Substitutions in a minibinder against a bacterial toxin

Target, a bacterial toxin: MSSRIIPYLQFMPKRYSFNSMYTFEYDLNKSQINLDKHDIDFEEAKLLWNDPDLIEIPANTSDESRFVIIAFHNGKHWSAVITYRDINIRIISVRRSRKNEVKFYESF

Starting minibinder: MSKEELYKEIREVLRQLFKKVYFYQAKGDEEKAEYFFSLFKILFAVVSSGASDETIEKLIKIIRKLLKE

Modelled complex:
Amino acid sequence: MSSRIIPYLQFMPKRYSFNSMYTFEYDLNKSQINLDKHDIDFEEAKLLWNDPDLIEIPANTSDESRFVIIAFHNGKHWSAVITYRDINIRIISVRRSRKNEVKFYESF
Amino acid sequence: MSKEELYKEIREVLRQLFKKVYFYQAKGDEEKAEYFFSLFKILFAVVSSGASDETIEKLIKIIRKLLKE
């Protein structure tokens, strides 16, 4: 077996998997619809929680449990609508962030 | 404090721990990165185990002190 590996992989720091600590739930059919419409399913959306600069904004609804998450993933900004049950996360939808959401994210 | 306020605070502290892990990992300080990740895992485990709000609040106070350098 060759002792050589791709140099940039040798220098990558240890990756901590923060998203794996959370329990996520979602509707499987809605995840598939989201994939078809927005090119991301809710399994991939779990990876947004690996962004240390993730921001959480209360949604403009009467339900205080709904939030908008803005995070950077795979070279793109994504906006997800979620609810909380204690520390558990229910994903409702995810899409590419709008320009104003990216500007808000970058202002931190 | 209300349950909602406590869980908001838990999420804030978890995010601060997360930022510390990334900060020290970027500096090549794996010992400190692993230290803060251990605190993340501990807080998460205590909350997930159904510990009392009072126990969680005490743990958060300790962790907030450890987050200050």

All structures and binding outcomes described here were computed, and none was measured.

The starting design served as the first baseline. Y7H replaced a helix 1 tyrosine that rested against target loop residues D86 and I87. The variant was a poorer predicted binder. It could not be placed reliably on the target, but the smaller, more polar histidine may have covered I87 less well.

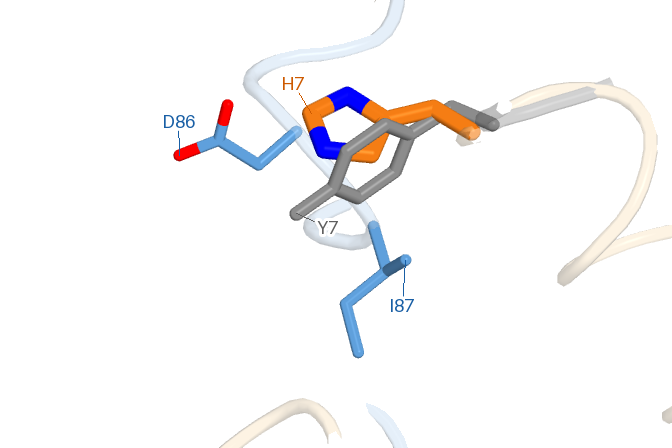
Y7H beside target D86 and I87, with the old side chain in gray, the new one in orange and target residues in blue. These views use one predicted model apiece and draw its polar contacts as dashes; the description keeps to bonds found in a majority of the models.

E30M changed a helix 2 glutamate that only grazed target K14 and Y16. Predicted binding was weaker, and no dependable binding mode emerged. Such marginal contacts did not explain the loss, although a negative charge near target K14 and R15 may have helped at a distance.

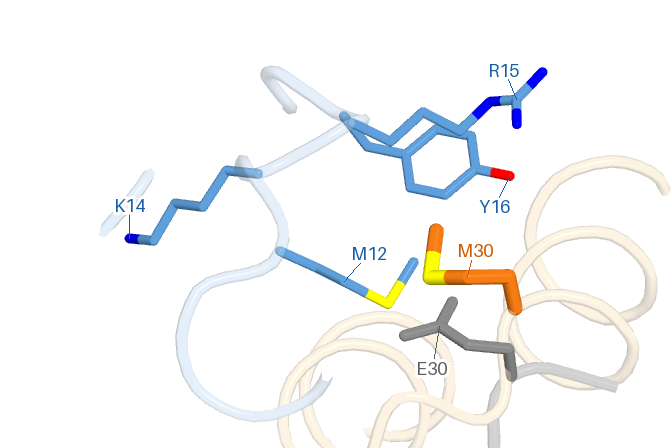
E30M with target M12, K14, R15 and Y16.

In helix 1, R15W replaced an arginine lying against target L54. The modelled interface deteriorated sharply, leaving the binder's position uncertain. Target D51, D53 and E56 make this stretch acidic, so it plausibly suited a flexible cation better than a bulky neutral ring.

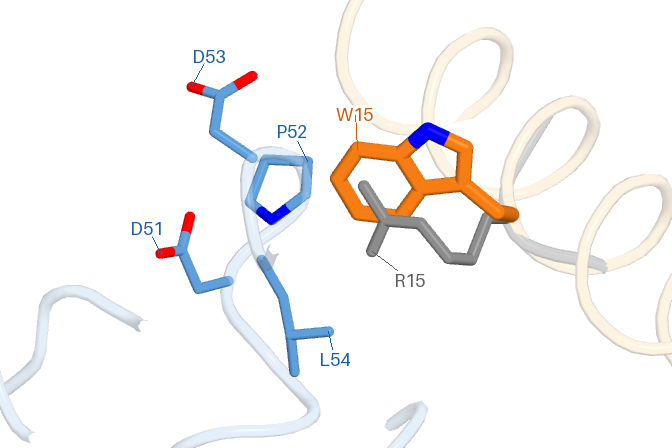
R15W overlaid on the baseline pose, with target D51, P52, D53 and L54.

Y7F and F18L were made together. Binder Y7 had touched target D86 and I87, while binder F18 had sat against target F18, N50, D51 and P52. The pair gave a much poorer predicted binder with no reliable placement. This variant alone could not separate the loss of a hydroxyl at position 7 from the loss of a ring at position 18.

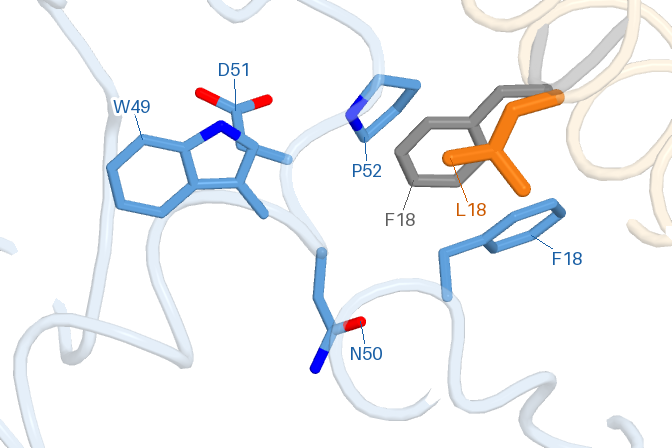
F18L overlaid on the baseline pose, with target F18, W49, N50, D51 and P52.

E4W replaced a helix 1 glutamate that lay close to another negative charge, target E64. Predicted binding was essentially unchanged, and the substitution was not kept. The tryptophan lay against target E64 and F67, but neither this packing nor removal of the like charge appeared to matter much.

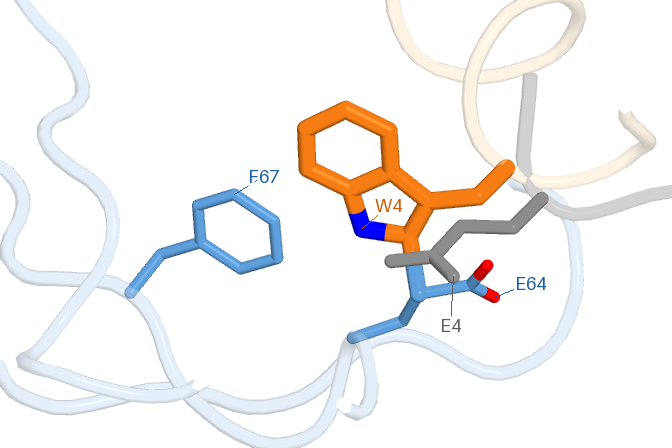
E4W with target E64 and F67.

E34D shortened a helix 2 side chain that formed a salt bridge with target K14. The modelled interface improved, and this variant became the baseline. The aspartate paired with target R15 and hydrogen bonded to target Y16, including through the backbone. The shorter acid probably held its charge where it could engage this basic loop more closely.

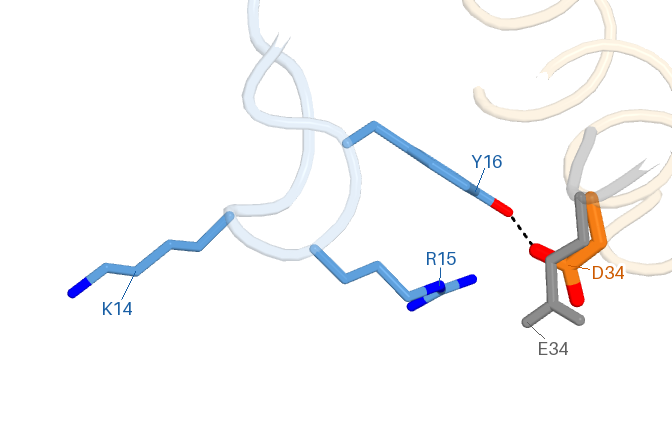
E34D with target K14, R15 and Y16.

With D34 in place, F44W enlarged a helix 2 ring that contacted target M21, Y22 and I87. Predicted binding was far weaker. The complex could not be modelled with confidence, but the space among these residues may have been too tight for an indole.

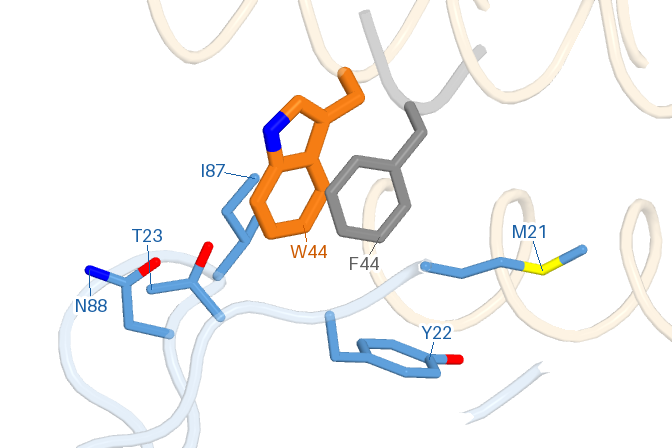
F44W with target M21, Y22, T23, I87 and N88.

V21T altered a helix 1 valine nestled against target Y16 and F18. The result was a poorer predicted binder. Threonine kept both contacts and has nearly the same shape, so the likely cost was putting a hydroxyl in place of a methyl group against aromatic rings.

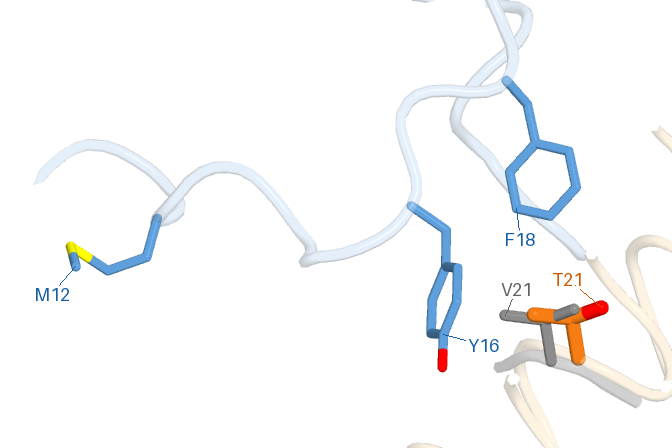
V21T with target M12, Y16 and F18.

F40W replaced a helix 2 phenylalanine that met target F18, M21 and Y22. The modelled interface was about as good as before, and the baseline stayed. Tryptophan reached the same residues, suggesting room for a larger ring. Elsewhere, binder R15 gained a hydrogen bond to the backbone of target W49, while binder K19 lost its salt bridge with target D53.

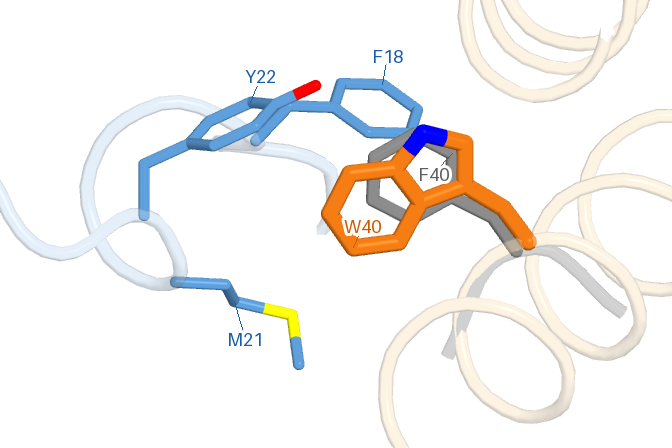
F40W with target F18, M21 and Y22.

The next variant combined Y22L and D34W. In the baseline, binder Y22 touched target L9, Q10 and P52 and hydrogen bonded to the backbone of the first two, while binder D34 held target R15 and Y16. Predicted binding became much weaker, with no trustworthy pose. Losing the aspartate's polar contacts was a plausible cause, but neither substitution was tested alone.

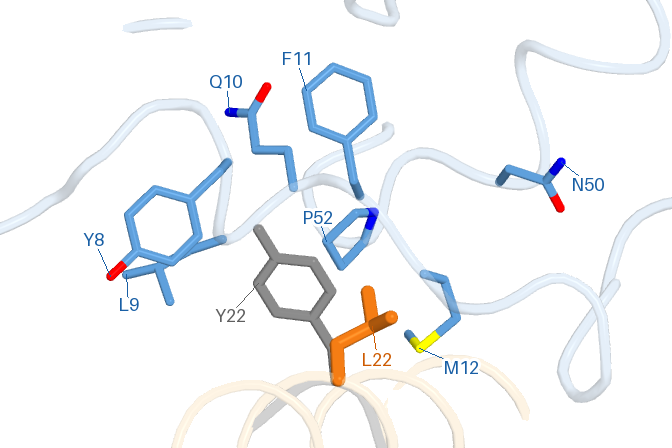
Y22L overlaid on the baseline pose, with target residues including L9, Q10, N50 and P52.

F18H exchanged the helix 1 ring that lay against target F18, N50, D51 and P52. This was a far better predicted binder and became the baseline, carrying E34D with it. Histidine still contacted target F18, N50 and P52 and added a hydrogen bond to the N50 backbone, although binder D34 lost its salt bridge with target R15. A polar ring seemed to suit a site where nonpolar surface adjoined exposed backbone.

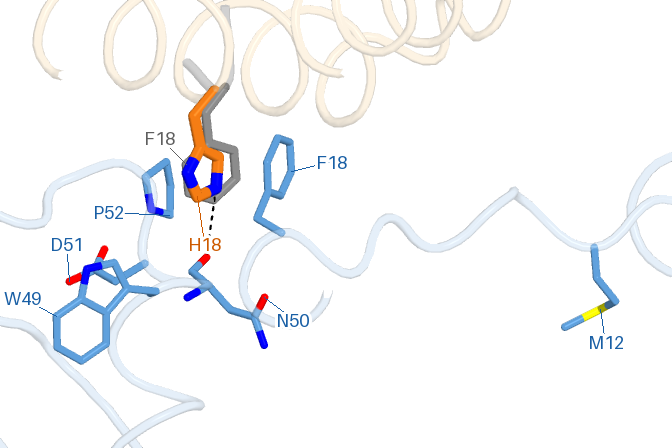
F18H with target M12, F18, W49, N50, D51 and P52.

H18K then replaced that histidine, with its packing against target F18, N50 and P52 and its bond to the N50 backbone. The modelled interface deteriorated greatly. Lysine hydrogen bonded to the backbone of target W49 and D51 but packed only against target F18, and binder K19 lost its packing against target P52. Hydrogen bonding apparently could not make up for the fit of a flat ring.

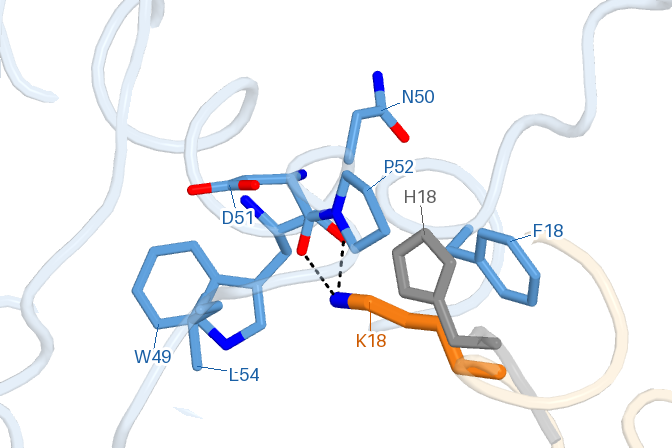
H18K with target F18, W49, N50, D51, P52 and L54.

Q25F changed a helix 1 glutamine that hydrogen bonded to the backbone of target K14 and leaned on target Y16. Predicted binding stayed about level, so Q25 was retained. Phenylalanine spread over target F11, M12, P13 and Y16, binder Y22 reached target Y8, and binder E30 and D34 formed salt bridges with target R15. These gains may only have offset the lost hydrogen bond.

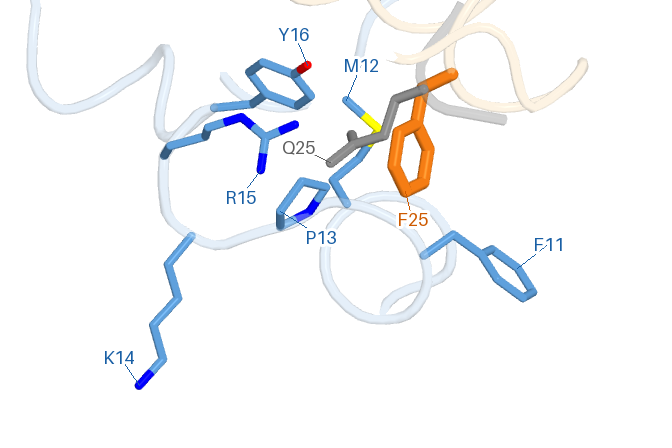
Q25F with target F11, M12, P13, K14, R15 and Y16.

F40R put arginine in place of the ring that contacted target F18, M21 and Y22. The variant was a far poorer predicted binder and had no well-defined position on the target. Since tryptophan had been tolerated, the likely problem was burying a charge in a hydrophobic patch, more than size.

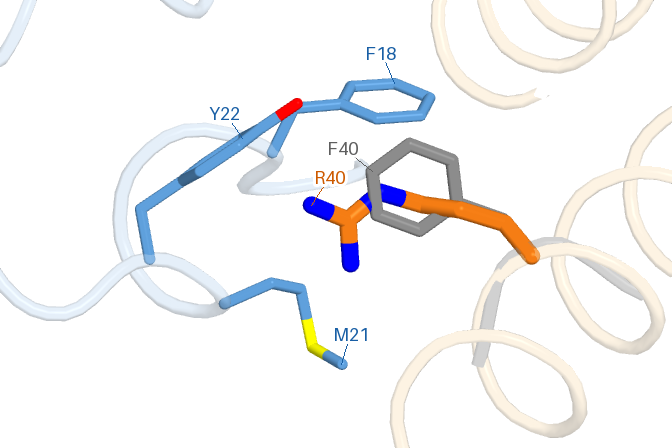
F40R overlaid on the baseline pose, with target F18, M21 and Y22.

V21Y enlarged the side chain facing target Y16 and F18. Much weaker predicted binding followed. Tyrosine kept both contacts and bonded to the Y16 backbone, and binder I10, R11 and F37 gained contacts with target I87, D86 and M21, respectively. However, binder R11 lost its salt bridge with target E56, and binder H18 lost its hydrogen bond and packing with target N50. The larger residue probably shifted the whole binder.

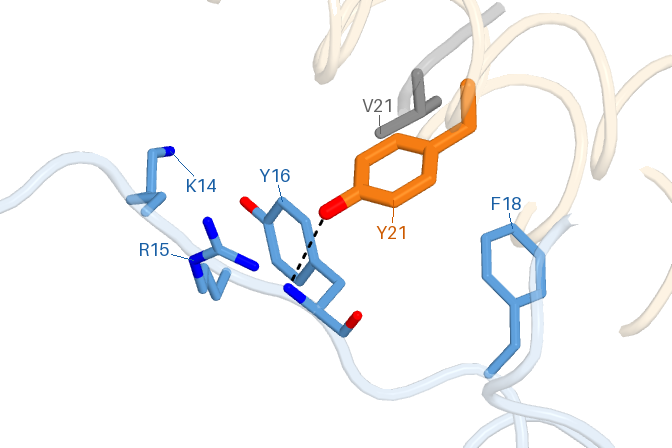
V21Y with target K14, R15, Y16 and F18.

A33V added two methyl groups to a helix 2 alanine that sat against target Y16. The modelled interface deteriorated markedly. Valine still touched Y16, and binder I10, R11 and H18 found new partners in target I87, D86 and Y22, respectively. As with V21Y, the links from binder R11 to target E56 and binder H18 to target N50 disappeared, suggesting that bulk beside target Y16 displaced the binder.

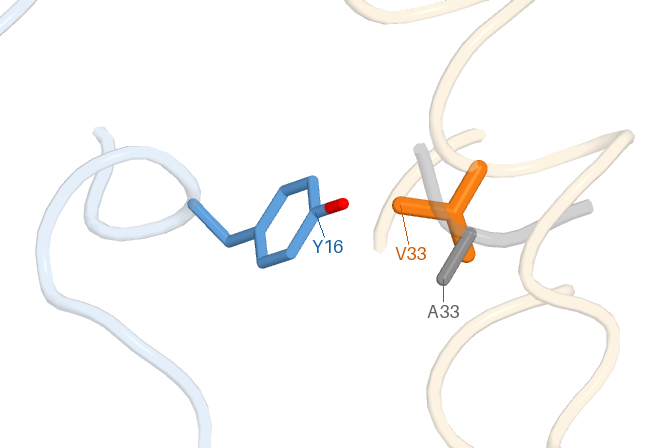
A33V with target Y16.

Y7F was next made alone, at a tyrosine that now rested only on target D86. Predicted binding hardly changed, and the substitution was not carried forward. Phenylalanine contacted target D86 and I87, so the hydroxyl seemed dispensable. This pointed to F18L as the damaging half of the earlier pair, although the baselines differed.

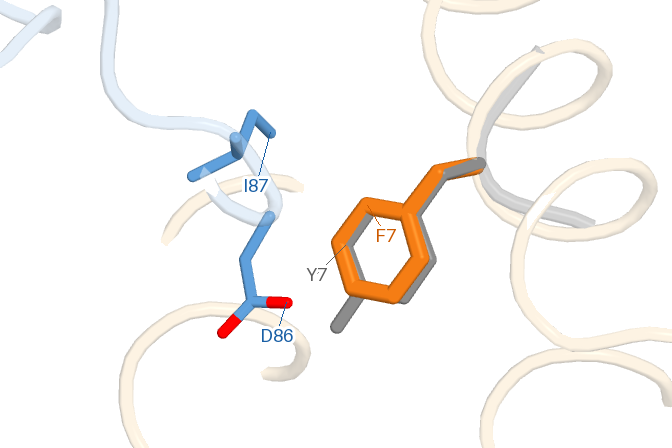
Y7F with target D86 and I87.

D34E was combined with F40K. Binder D34 had a salt bridge with target K14 and hydrogen bonds to target Y16, while binder F40 covered target F18, M21 and Y22. Together the substitutions made a much poorer predicted binder whose placement was uncertain. The resemblance to F40R implicated the lysine, but glutamate had also been less favorable than aspartate at position 34, so both may have contributed.

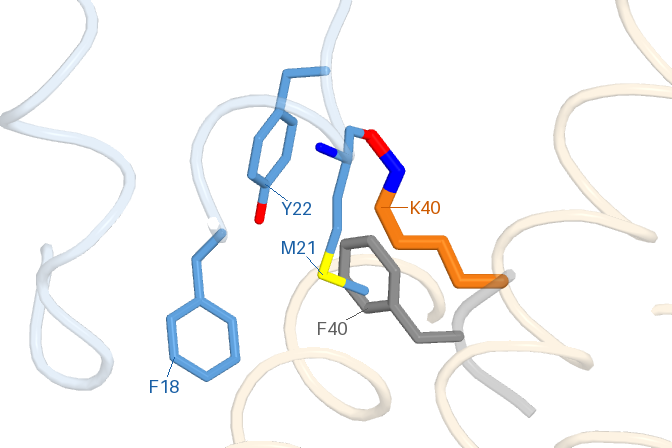
F40K with target F18, M21 and Y22.

Y22S and F44M replaced two aromatic residues at once. Binder Y22 by then touched only target P52, and binder F44 lay against target M21, Y22 and I87. Predicted binding was stronger, and the variant became the baseline. Serine and methionine kept those respective contacts, binder F37 gained target M21, and binder K19 lost its packing against target P52. Flexible methionine may have fitted more easily, or the tyrosine may have been unnecessary bulk, but neither effect was isolated.

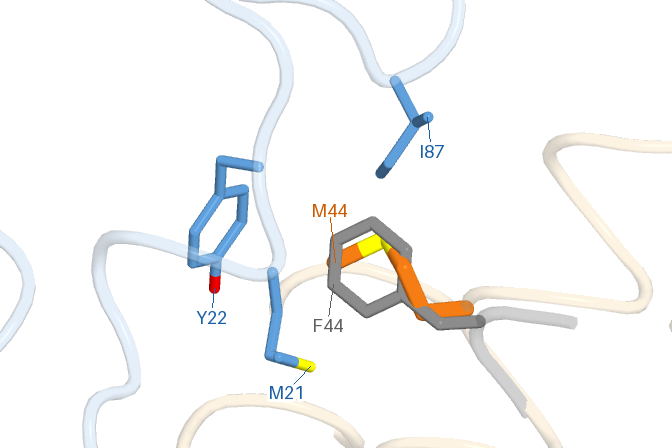
F44M with target M21, Y22 and I87.

The best design overall carried F18H, Y22S, E34D and F44M. It was a far better predicted binder than the starting design, and its interface was modelled with confidence.

Final sequence: MSKEELYKEIREVLRQLHKKVSFYQAKGDEEKADYFFSLFKILMAVVSSGASDETIEKLIKIIRKLLKE

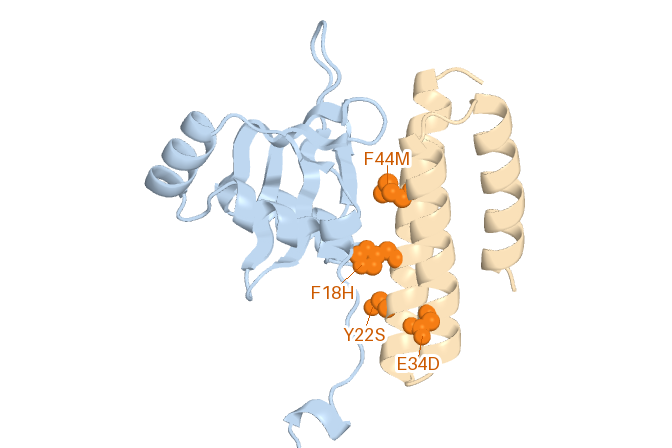
The whole final complex, with the target in pale blue, the binder in pale orange and the side chains that differ from the start as orange spheres.

Taken together, the predictions favored a hydrophobic binder face over target Y16, F18, M21, Y22 and I87, supplied mainly by binder V21, A33, F37, F40 and M44. Position 40 accepted phenylalanine or tryptophan, and position 44 accepted phenylalanine or, alongside S22, methionine. Beside target Y16, small nonpolar residues did best, with valine at binder position 21 and alanine at 33.

Around that face, the predictions favored histidine at binder position 18, packing as a ring while bonding to the target N50 backbone, and aspartate at 34 against the target loop from K14 to Y16. They also favored tyrosine or phenylalanine at binder position 7 and glutamate at 30. Binder R11, R15 and K19 paired with acidic target E56 and D53, though of these only R15 was varied. The changes to avoid were a positive charge at binder position 18 or 40, tryptophan at 15 or 44, a hydroxyl at 21, and extra bulk at 21 or 33. Added aromatic contacts at binder positions 4 and 25 brought no predicted gain.